An asparagine on one helix of the target, a DUF2087 domain-containing protein from Bacillales, offered a side chain able both to donate and to accept hydrogen bonds. A nanobody was modelled against this helix and a nearby run of glutamates, then edited. Nothing was measured in a laboratory: every structure and every outcome came from computer prediction.

Target sequence: MSELFWEASVEELMHGVKLADGTYCCLICGERFEEGEVFKVGERFFEAYRAAEVHVQAEHESMFVYLMNMDKKYTGLSDHQKELLSYFKQGVSDKEAAKQIGGSPSTIRNHRFKFKEKEKQARVFLALMQLLKEETGPESLVQIHRGATMVDERYAITSEEQEKVLKTYFKADGTLSQFPSKEKKKIVVLQFLLKRFDVGQQYTEREVNEVIKQVYADFVTIRRYFIEYGFMDRNQDGSAYWVKS

Starting nanobody: QVQLQESGGGLVQAGGSLRLSCTVSGRTDSNYAMGWFRQAAGKGREFVAAMYWNGPTTYHTDSVKGRFTISKDSAKNTMYLQMNSLKPEDTAVYYCAHSSSAAAPRRGSDKINWGQGTQVTVSS

Modelled complex:
Amino acid sequence: MSELFWEASVEELMHGVKLADGTYCCLICGERFEEGEVFKVGERFFEAYRAAEVHVQAEHESMFVYLMNMDKKYTGLSDHQKELLSYFKQGVSDKEAAKQIGGSPSTIRNHRFKFKEKEKQARVFLALMQLLKEETGPESLVQIHRGATMVDERYAITSEEQEKVLKTYFKADGTLSQFPSKEKKKIVVLQFLLKRFDVGQQYTEREVNEVIKQVYADFVTIRRYFIEYGFMDRNQDGSAYWVKS
Amino acid sequence: QVQLQESGGGLVQAGGSLRLSCTVSGRTDSNYAMGWFRQAAGKGREFVAAMYWNGPTTYHTDSVKGRFTISKDSAKNTMYLQMNSLKPEDTAVYYCAHSSSAAAPRRGSDKINWGQGTQVTVSS
């Protein structure tokens, strides 16, 4: 699946196509269809959006097939639930579906009810996640790393503030010119530097130092701040460090 | 590098049955499709049946519907083709096929990893 897959709306997922920077992108394979160009498929010519839809059907069967056959960790659906949804897509009767999986028509109706409940719960969860996100634009607040437990919530950092700090303190080659003195700016710099570490990986103190040295000479200060602000954690003897999640 | 090991081919009389097996090993994405293609002497390779590993979707070519059943054993990483009511026209080399779940598994021109094939011969 493409990197845009998890950024797609429900509507975009249904069609398998997302518009990004004047280009329609296939959410499955990343194939690109530039707006304003004409695409020949067989004997027919299509504008970009239609060419992308035709591509999904030709190369990937359909979005229903692709989504249905994703791993359970992505769909949250059991093998049984997937089988039921396939019968519903085919339009078979509850009697016929019950015959195929073993059960009664009332069992199938109960499964339909449970799918509707699952849909309602998903809508509520998506709304909650949307409410947690910042408004787009210069006034949007930057999301602070989840493990940063020592960061005072009053340090609400806008996207504009983050961009300005990064532009001020980082050189074009990605090195840090100086470490800021003000707390809000420290948080921005530390959070940006934290991206050089993989979540779920343990590091020795030496390994942490080597990563930081690529960006800033005073690695001891940066390493200390990672711990103090709760971006990283370590064991009691300091033999292992990891990104706090 | 996916490795595929087919077995179960052989000689059988018309109306008989065979079960082909294909065991998957080596490095593979957890989301993939498996299938069977066949090639009769002097002919191109044709689609027979396919399944997605993590979902319920299966395909069978029309000439084998009702006679052939594709299935799997996840614990053994093995796909099966149960072939019943065999006909002389089913005589072919049967190839196990593996592709990503993003691919259309019914097409032989996709990026498919192929087994070495197993001969099925149906005598009249």
């Amino acid at each position: 699946m493409s990197e845009l897959f998890w950024e797609a709306s429900v509507e975009e997922l249904m069609h398998g196509v997302k518009l990004a920077d004047g280009t329609y992108c296939c959410l499955i394979c990343g194939e690109r269809f530039e707006e304003g160009e004409v695409f020949k498929v067989g004997e027919r010519f299509f504008e970009a959006y239609r060419a992308a839809e035709v591509h999904v059907q030709a190369e990937h069967e359909s979005m229903f097939v692709y989504l249905m056959n994703m791993d359970k960790k992505y769909t949250g659906l059991s093998d049984h639930q997937k089988e039921l949804l396939s019968y519903f897509k085919q339009g078979v009767s509850d009697k016929e579906a019950a015959k195929q999986i073993g059960g009664s028509p009332s069992t199938i109706r109960n499964h339909r009810f449970k799918f509707k409940e699952k849909e309602k719960q998903a809508r509520v969860f998506l709304a909650l996640m949307q409410l947690l996100k910042e408004e787009t634009g210069p006034e949007s607040l930057v999301q602070i790393h989840r493990g940063a437990t020592m960061v005072d919530e009053r340090y609400a950092i806008t996207s504009e503030e983050q961009e300005k700090v990064l532009k001020t303190y980082f050189k074009a080659d990605g090195t840090l010119s100086q470490f800021p003195s003000k707390e809000k700016k420290k948080i921005v710099v530390l959070q940006f530097l934290l991206k050089r570490f993989d979540v779920g990986q343990q590091y020795t103190e030496r390994e942490v130092n080597e990563v930081i040295k690529q960006v800033y000479a005073d690695f001891v200060t940066i390493r200390r701040y990672f711990i103090e602000y709760g971006f990283m954690d370590r064991n009691q003897d300091g033999s292992a460090y990891w990104v706090k999640s | 590098q996916v490795q595929l090991q087919e077995s179960g081919g052989g000689l059988v009389q018309a109306g008989g049955s065979l079960r082909l097996s294909c065991t998957v090993s080596g490095r593979t994405d957890s989301n993939y499709a498996m299938g069977w293609f066949r090639q009769a002497a002097g002919k191109g390779r044709e689609f027979v049946a396919a399944m997605y590993w993590n979902g319920p979707t299966t395909y069978h070519t029309d000439s084998v519907k009702g006679r052939f059943t594709i299935s799997k054993d996840s614990a053994k990483n093995t796909m099966y083709l149960q072939m019943n009511s065999l006909k002389p026209e089913d005589t072919a080399v049967y190839y196990c096929a593996h592709s990503s779940s993003a691919a259309a598994p019914r097409r032989g021109s996709d990026k498919i990893n192929w087994g070495q094939g197993t001969q099925v011969t149906v005598s009249s």

Residues are numbered sequentially along each chain, not by an antibody scheme. At the start, the nanobody's CDR2 loop lay across the target's Val65, Asn69, Lys82 and Glu83. CDR1 reached the target's Asp71, while CDR3 met the stretch from Ala58 to Glu61, where the binder's Arg106 formed a salt bridge with Glu61. All edits were made in the nanobody.

The first candidate combined Asn31→His, Asn54→Lys, Gly55→Asp and Tyr59→Asn, and was predicted to bind far more weakly than the starting design. Asn31 had hydrogen-bonded to the backbone of the target's Asp71, Asn54 had touched Asp71 and bonded to Lys82, Gly55 had only grazed the surface, and Tyr59 had rested on Glu61. The edited nanobody could not be placed reliably, and no single edit could be blamed. All were dropped.

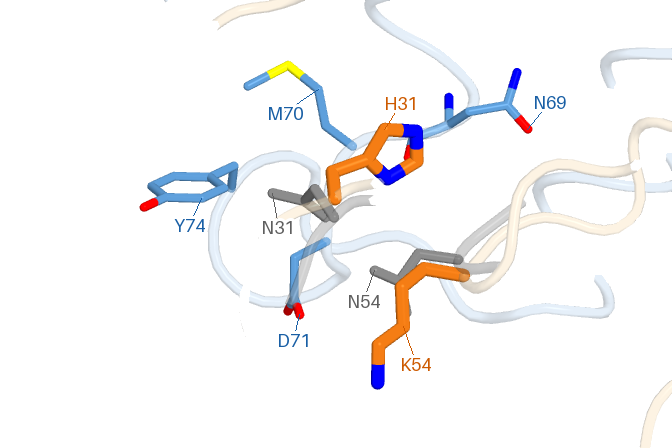
Asn31→His and Asn54→Lys laid onto the earlier pose, with old side chains in gray, new ones in orange and the target's Asn69, Met70, Asp71 and Tyr74 in blue. These views use one predicted model apiece and draw its polar contacts as dashes; the description keeps to bonds found in a majority of the models.

Gly55→Thr and Thr57→Ile in CDR2 came next, along with Ser100→Arg and Pro105→Leu in CDR3. Predicted binding was tighter. Thr55 settled against the target's Met68 and Asn69 and bonded to the latter through its backbone. Ile57 traded threonine's hydrogen bonds with Asn69 for a nonpolar contact with Val65. Arg100 merely brushed the target, and Leu105 made no lasting contact.

The pose also shifted, moving the binder's Asn31 from the target's Asp71 to Tyr66 and Asn69. The CDR2 edits looked the likelier contributors, though this comparison could not separate them from the rest. The whole set was carried forward.

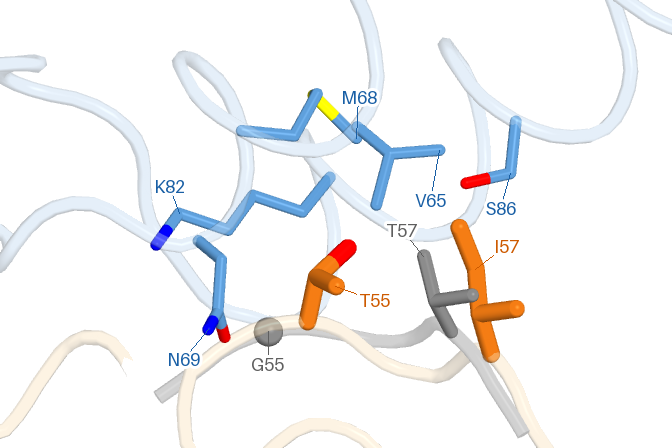
Gly55→Thr and Thr57→Ile beside the target's Val65, Met68, Asn69, Lys82 and Ser86.

With Asn31→Pro in CDR1, the candidate was expected to bind much more weakly than the best design so far. Asn31 had hydrogen-bonded to the target's Asn69 and the backbone of Tyr66, while lying against both and Met70. No dependable pose emerged with proline, which lacks a polar side chain and also constrains the backbone. Asn31 stayed.

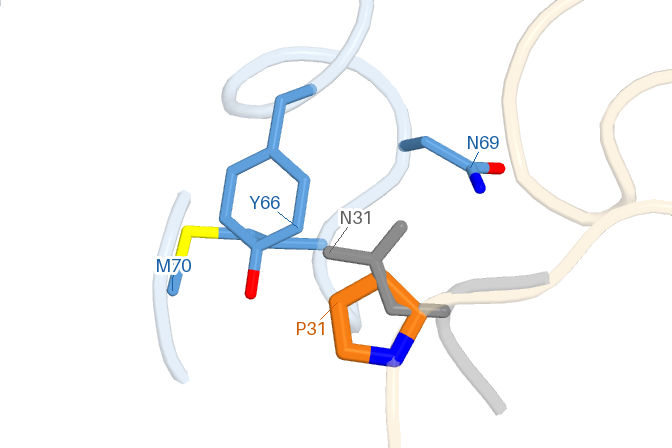
Asn31→Pro with the target's Tyr66, Asn69 and Met70.

Tyr52→Asn, in CDR2, weakened predicted binding and was set aside. The tyrosine had spanned the target's Glu61, Val65 and Asn69, hydrogen-bonding to the glutamate. Asparagine kept only the contact with Asn69, and the binder's Thr55 lost its bond to that residue. A short amide apparently could not replace the ring's reach and surface.

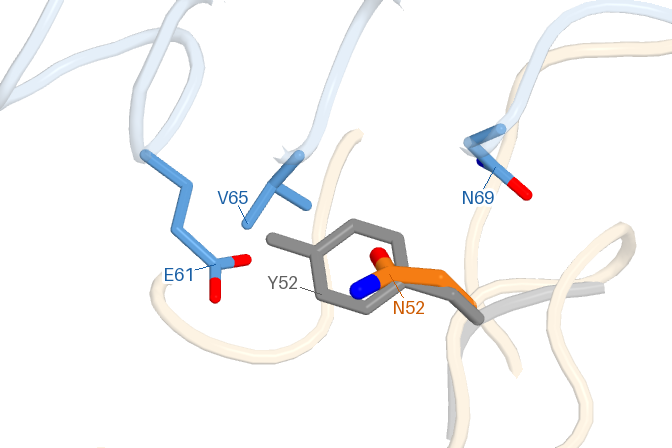
Tyr52→Asn with the target's Glu61, Val65 and Asn69.

Asp110→Ser left predicted binding about the same. Neither side chain at this CDR3 position touched the target consistently, so removing the negative charge probably mattered little. Asp110 was retained.

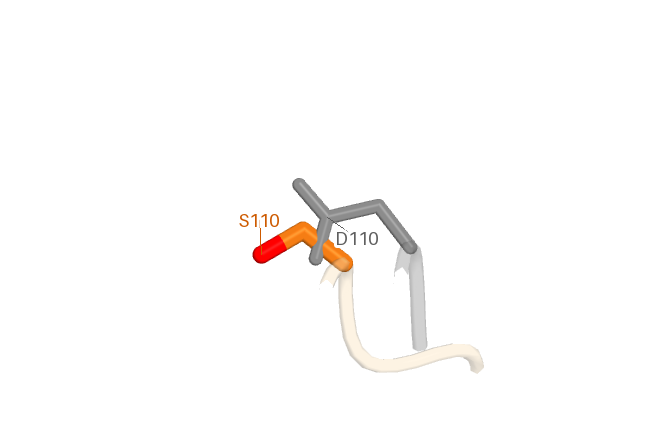
Asp110→Ser, with no target residue near enough to be drawn.

Thr55→Gly restored an original residue, and the model predicted far weaker binding. Threonine had nestled against the target's Met68 and Asn69, whereas the glycine version had no trustworthy placement. This isolated position 55 as important in the edited nanobody, perhaps because a side chain there both supplied contact and steadied the loop. The reversal was discarded.

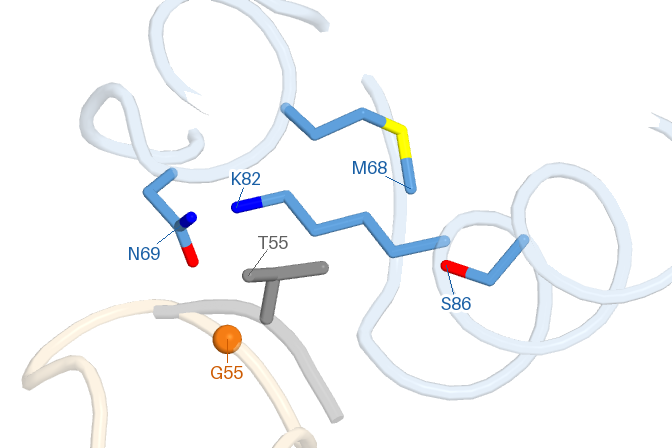
Thr55→Gly among the target's Met68, Asn69, Lys82 and Ser86.

A candidate carrying Tyr59→Asp was predicted to bind far more weakly. Tyr59, in CDR2, had been hydrogen-bonding to the target's Glu61, and without it the model could not settle on a complex. Aspartate is too short to stand in for tyrosine and would bring negative charge toward a glutamate. The tyrosine stayed.

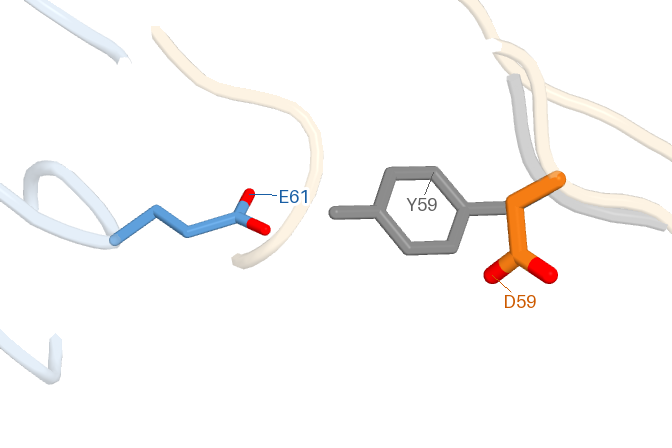
Tyr59→Asp laid onto the earlier pose, near the target's Glu61.

Ser30→Asn, in CDR1, made no real difference to predicted binding. Both residues hydrogen-bonded to the target's Asp71, suggesting that either small polar side chain would serve. Ser30 remained.

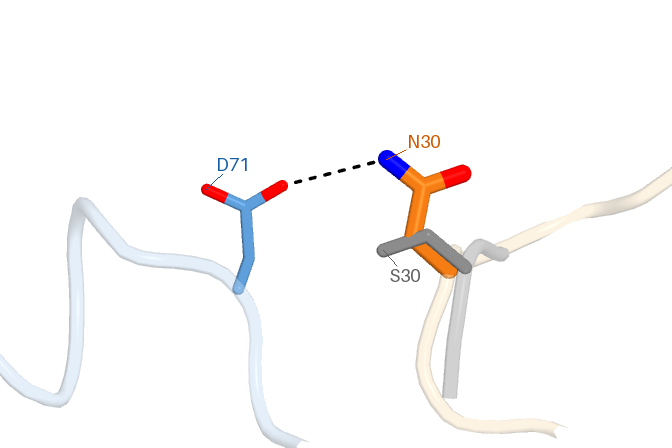
Ser30→Asn next to the target's Asp71.

After Thr55→Ser, the nanobody was predicted to bind more tightly, and it became the best design so far. Serine preserved the contact with the target's Met68 and the backbone hydrogen bond to Asn69, but no longer pressed against Asn69. The contacts did not explain the gain. Given the glycine result, this spot may suit a side chain that is present but very small.

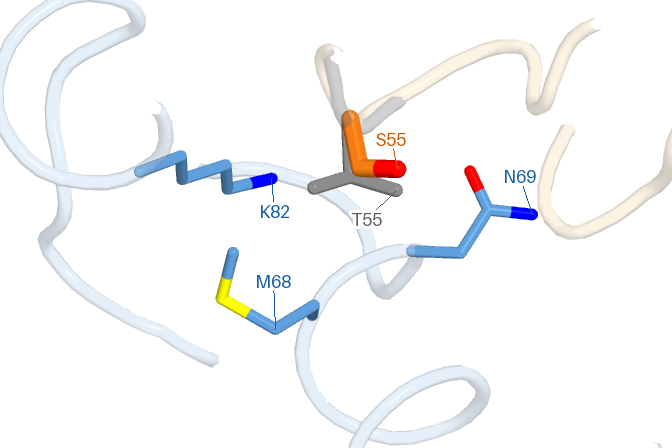
Thr55→Ser, with the old binder laid onto the new pose, beside the target's Met68, Asn69 and Lys82.

Asn31→Val gave much weaker predicted binding and was not kept. The asparagine's hydrogen bonds to the target's Tyr66 backbone and Asn69 gave way to an unresolved pose. Valine is similar in size but nonpolar, so together with proline it suggested that the position depended on the amide's hydrogen bonding.

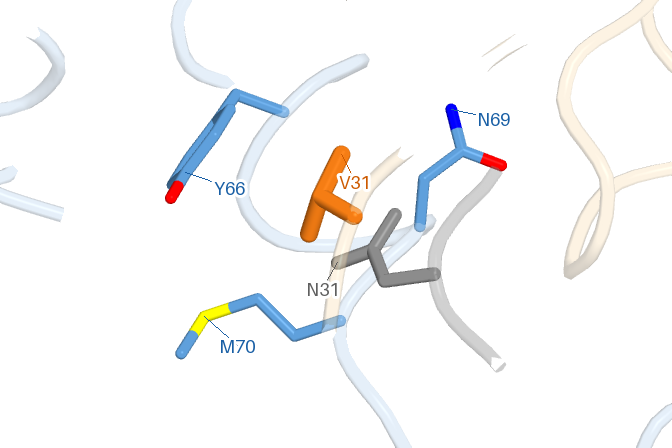
Asn31→Val with the target's Tyr66, Asn69 and Met70.

The candidate with Ser101→Tyr in CDR3 was expected to bind more weakly. Serine had bonded to the backbone of the target's Glu59 and touched His60. Tyrosine lay against Cys29 and His60, and the binder's Ala102 and Ala103 gained backbone bonds to Glu59. However, the binder's Tyr52 lost its hold on Glu61, and Arg107 lost its salt bridge with Glu59. The bulky ring seemed to cost more elsewhere than it gained locally, and Ser101 stayed.

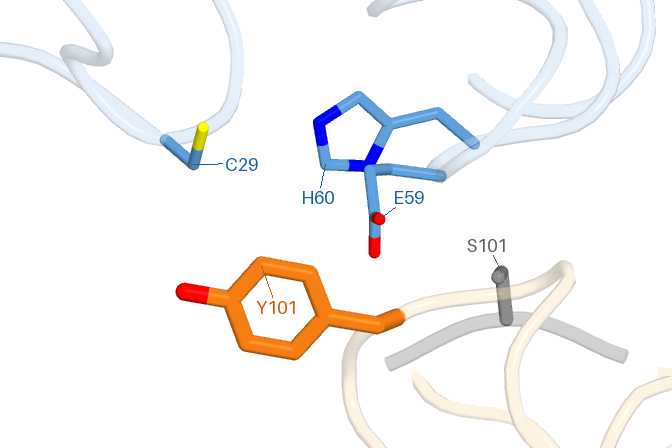
Ser101→Tyr, with the old binder laid onto the new pose, near the target's Cys29, Glu59 and His60.

Asn54→His, Ser55→Gly, Pro56→Leu and Ala104→Tyr were made together, and predicted binding fell sharply. Asn54 had bonded to the target's Asn69 and Lys82, Ser55 had touched Met68, Pro56 had leaned on Lys82 and Glu83, and Ala104 had hardly reached the surface. No credible pose remained. Glycine at 55 had already been costly alone, so the other edits could not be judged individually. None was kept.

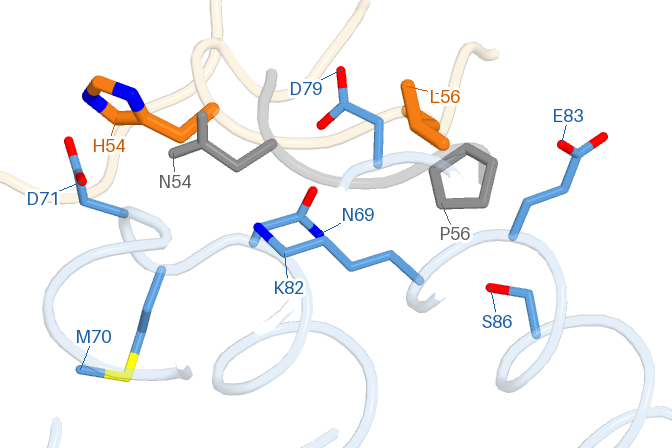
Asn54→His and Pro56→Leu among the target's Asn69, Met70, Asp71, Asp79, Lys82, Glu83 and Ser86.

Ala104→Leu produced a candidate predicted to bind far more tightly. Alanine at this CDR3 position had only skimmed the target's Ala58 and Glu59. Leucine lay against Glu59, and the binder's Lys111 gained a salt bridge with the same residue. A glutamate has a nonpolar stem beneath its charged tip, and leucine may have covered that stem while helping to position the tip. The edit was carried forward.

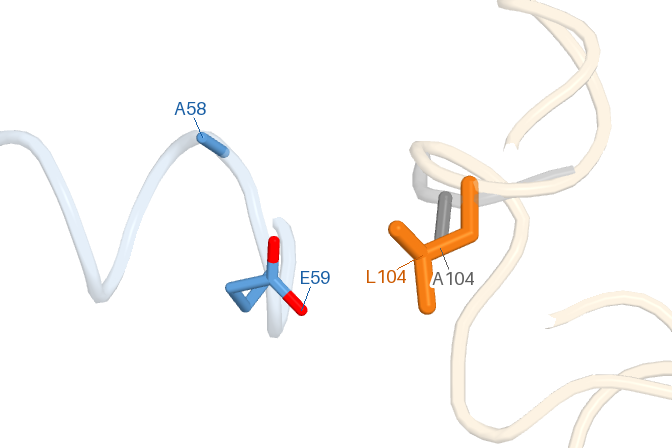
Ala104→Leu beside the target's Ala58 and Glu59.

Tyr59→Asn, now on its own, was predicted to bind more weakly and was dropped. Tyrosine had both touched and hydrogen-bonded to the target's Glu61, while asparagine made no persistent contact. Since a neutral replacement also lost ground, charge repulsion was probably not the whole reason for the aspartate result. Reach appeared to matter too.

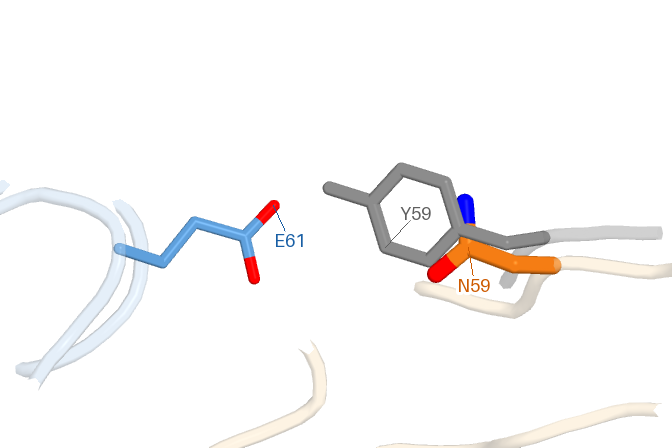
Tyr59→Asn near the target's Glu61.

The best design overall carried Gly55→Ser, Thr57→Ile, Ser100→Arg, Ala104→Leu and Pro105→Leu. It was predicted to bind far more tightly than the starting nanobody, and its interface was modelled with confidence.

Final nanobody: QVQLQESGGGLVQAGGSLRLSCTVSGRTDSNYAMGWFRQAAGKGREFVAAMYWNSPITYHTDSVKGRFTISKDSAKNTMYLQMNSLKPEDTAVYYCAHSRSAALLRRGSDKINWGQGTQVTVSS

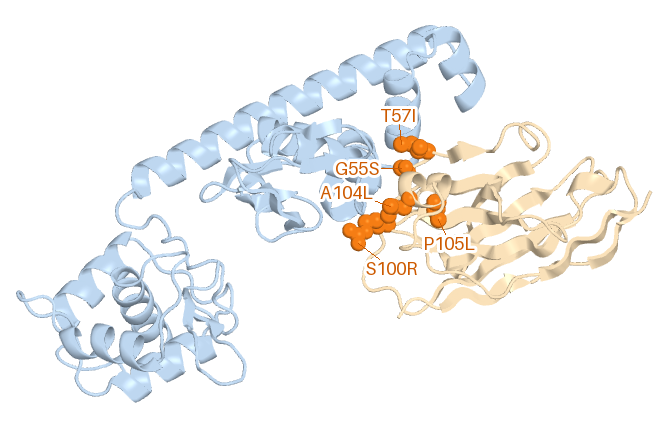
The whole final complex, with the target in pale blue, the binder in pale orange and side chains that differ from the start as orange spheres.

Around the target's Asn69, the predictions favored a close, polar fit: asparagine at binder position 31 and a small side chain, preferably serine, at 55. Asn54, Pro56 and Ile57 completed this patch, although none was tested alone. Toward the target's Glu61, they favored the long reach of tyrosines at 52 and 59. In CDR3, they favored serine at 101 and leucine at 104, with Arg106, Arg107 and Lys111 supplying positive charge opposite the target's Glu59 and Glu61. Positions 30 and 110 tolerated the edits tried. The choices the predictions argued against were proline or valine at 31, glycine at 55, a bulky ring at 101, and short or acidic replacements for the tyrosines facing Glu61.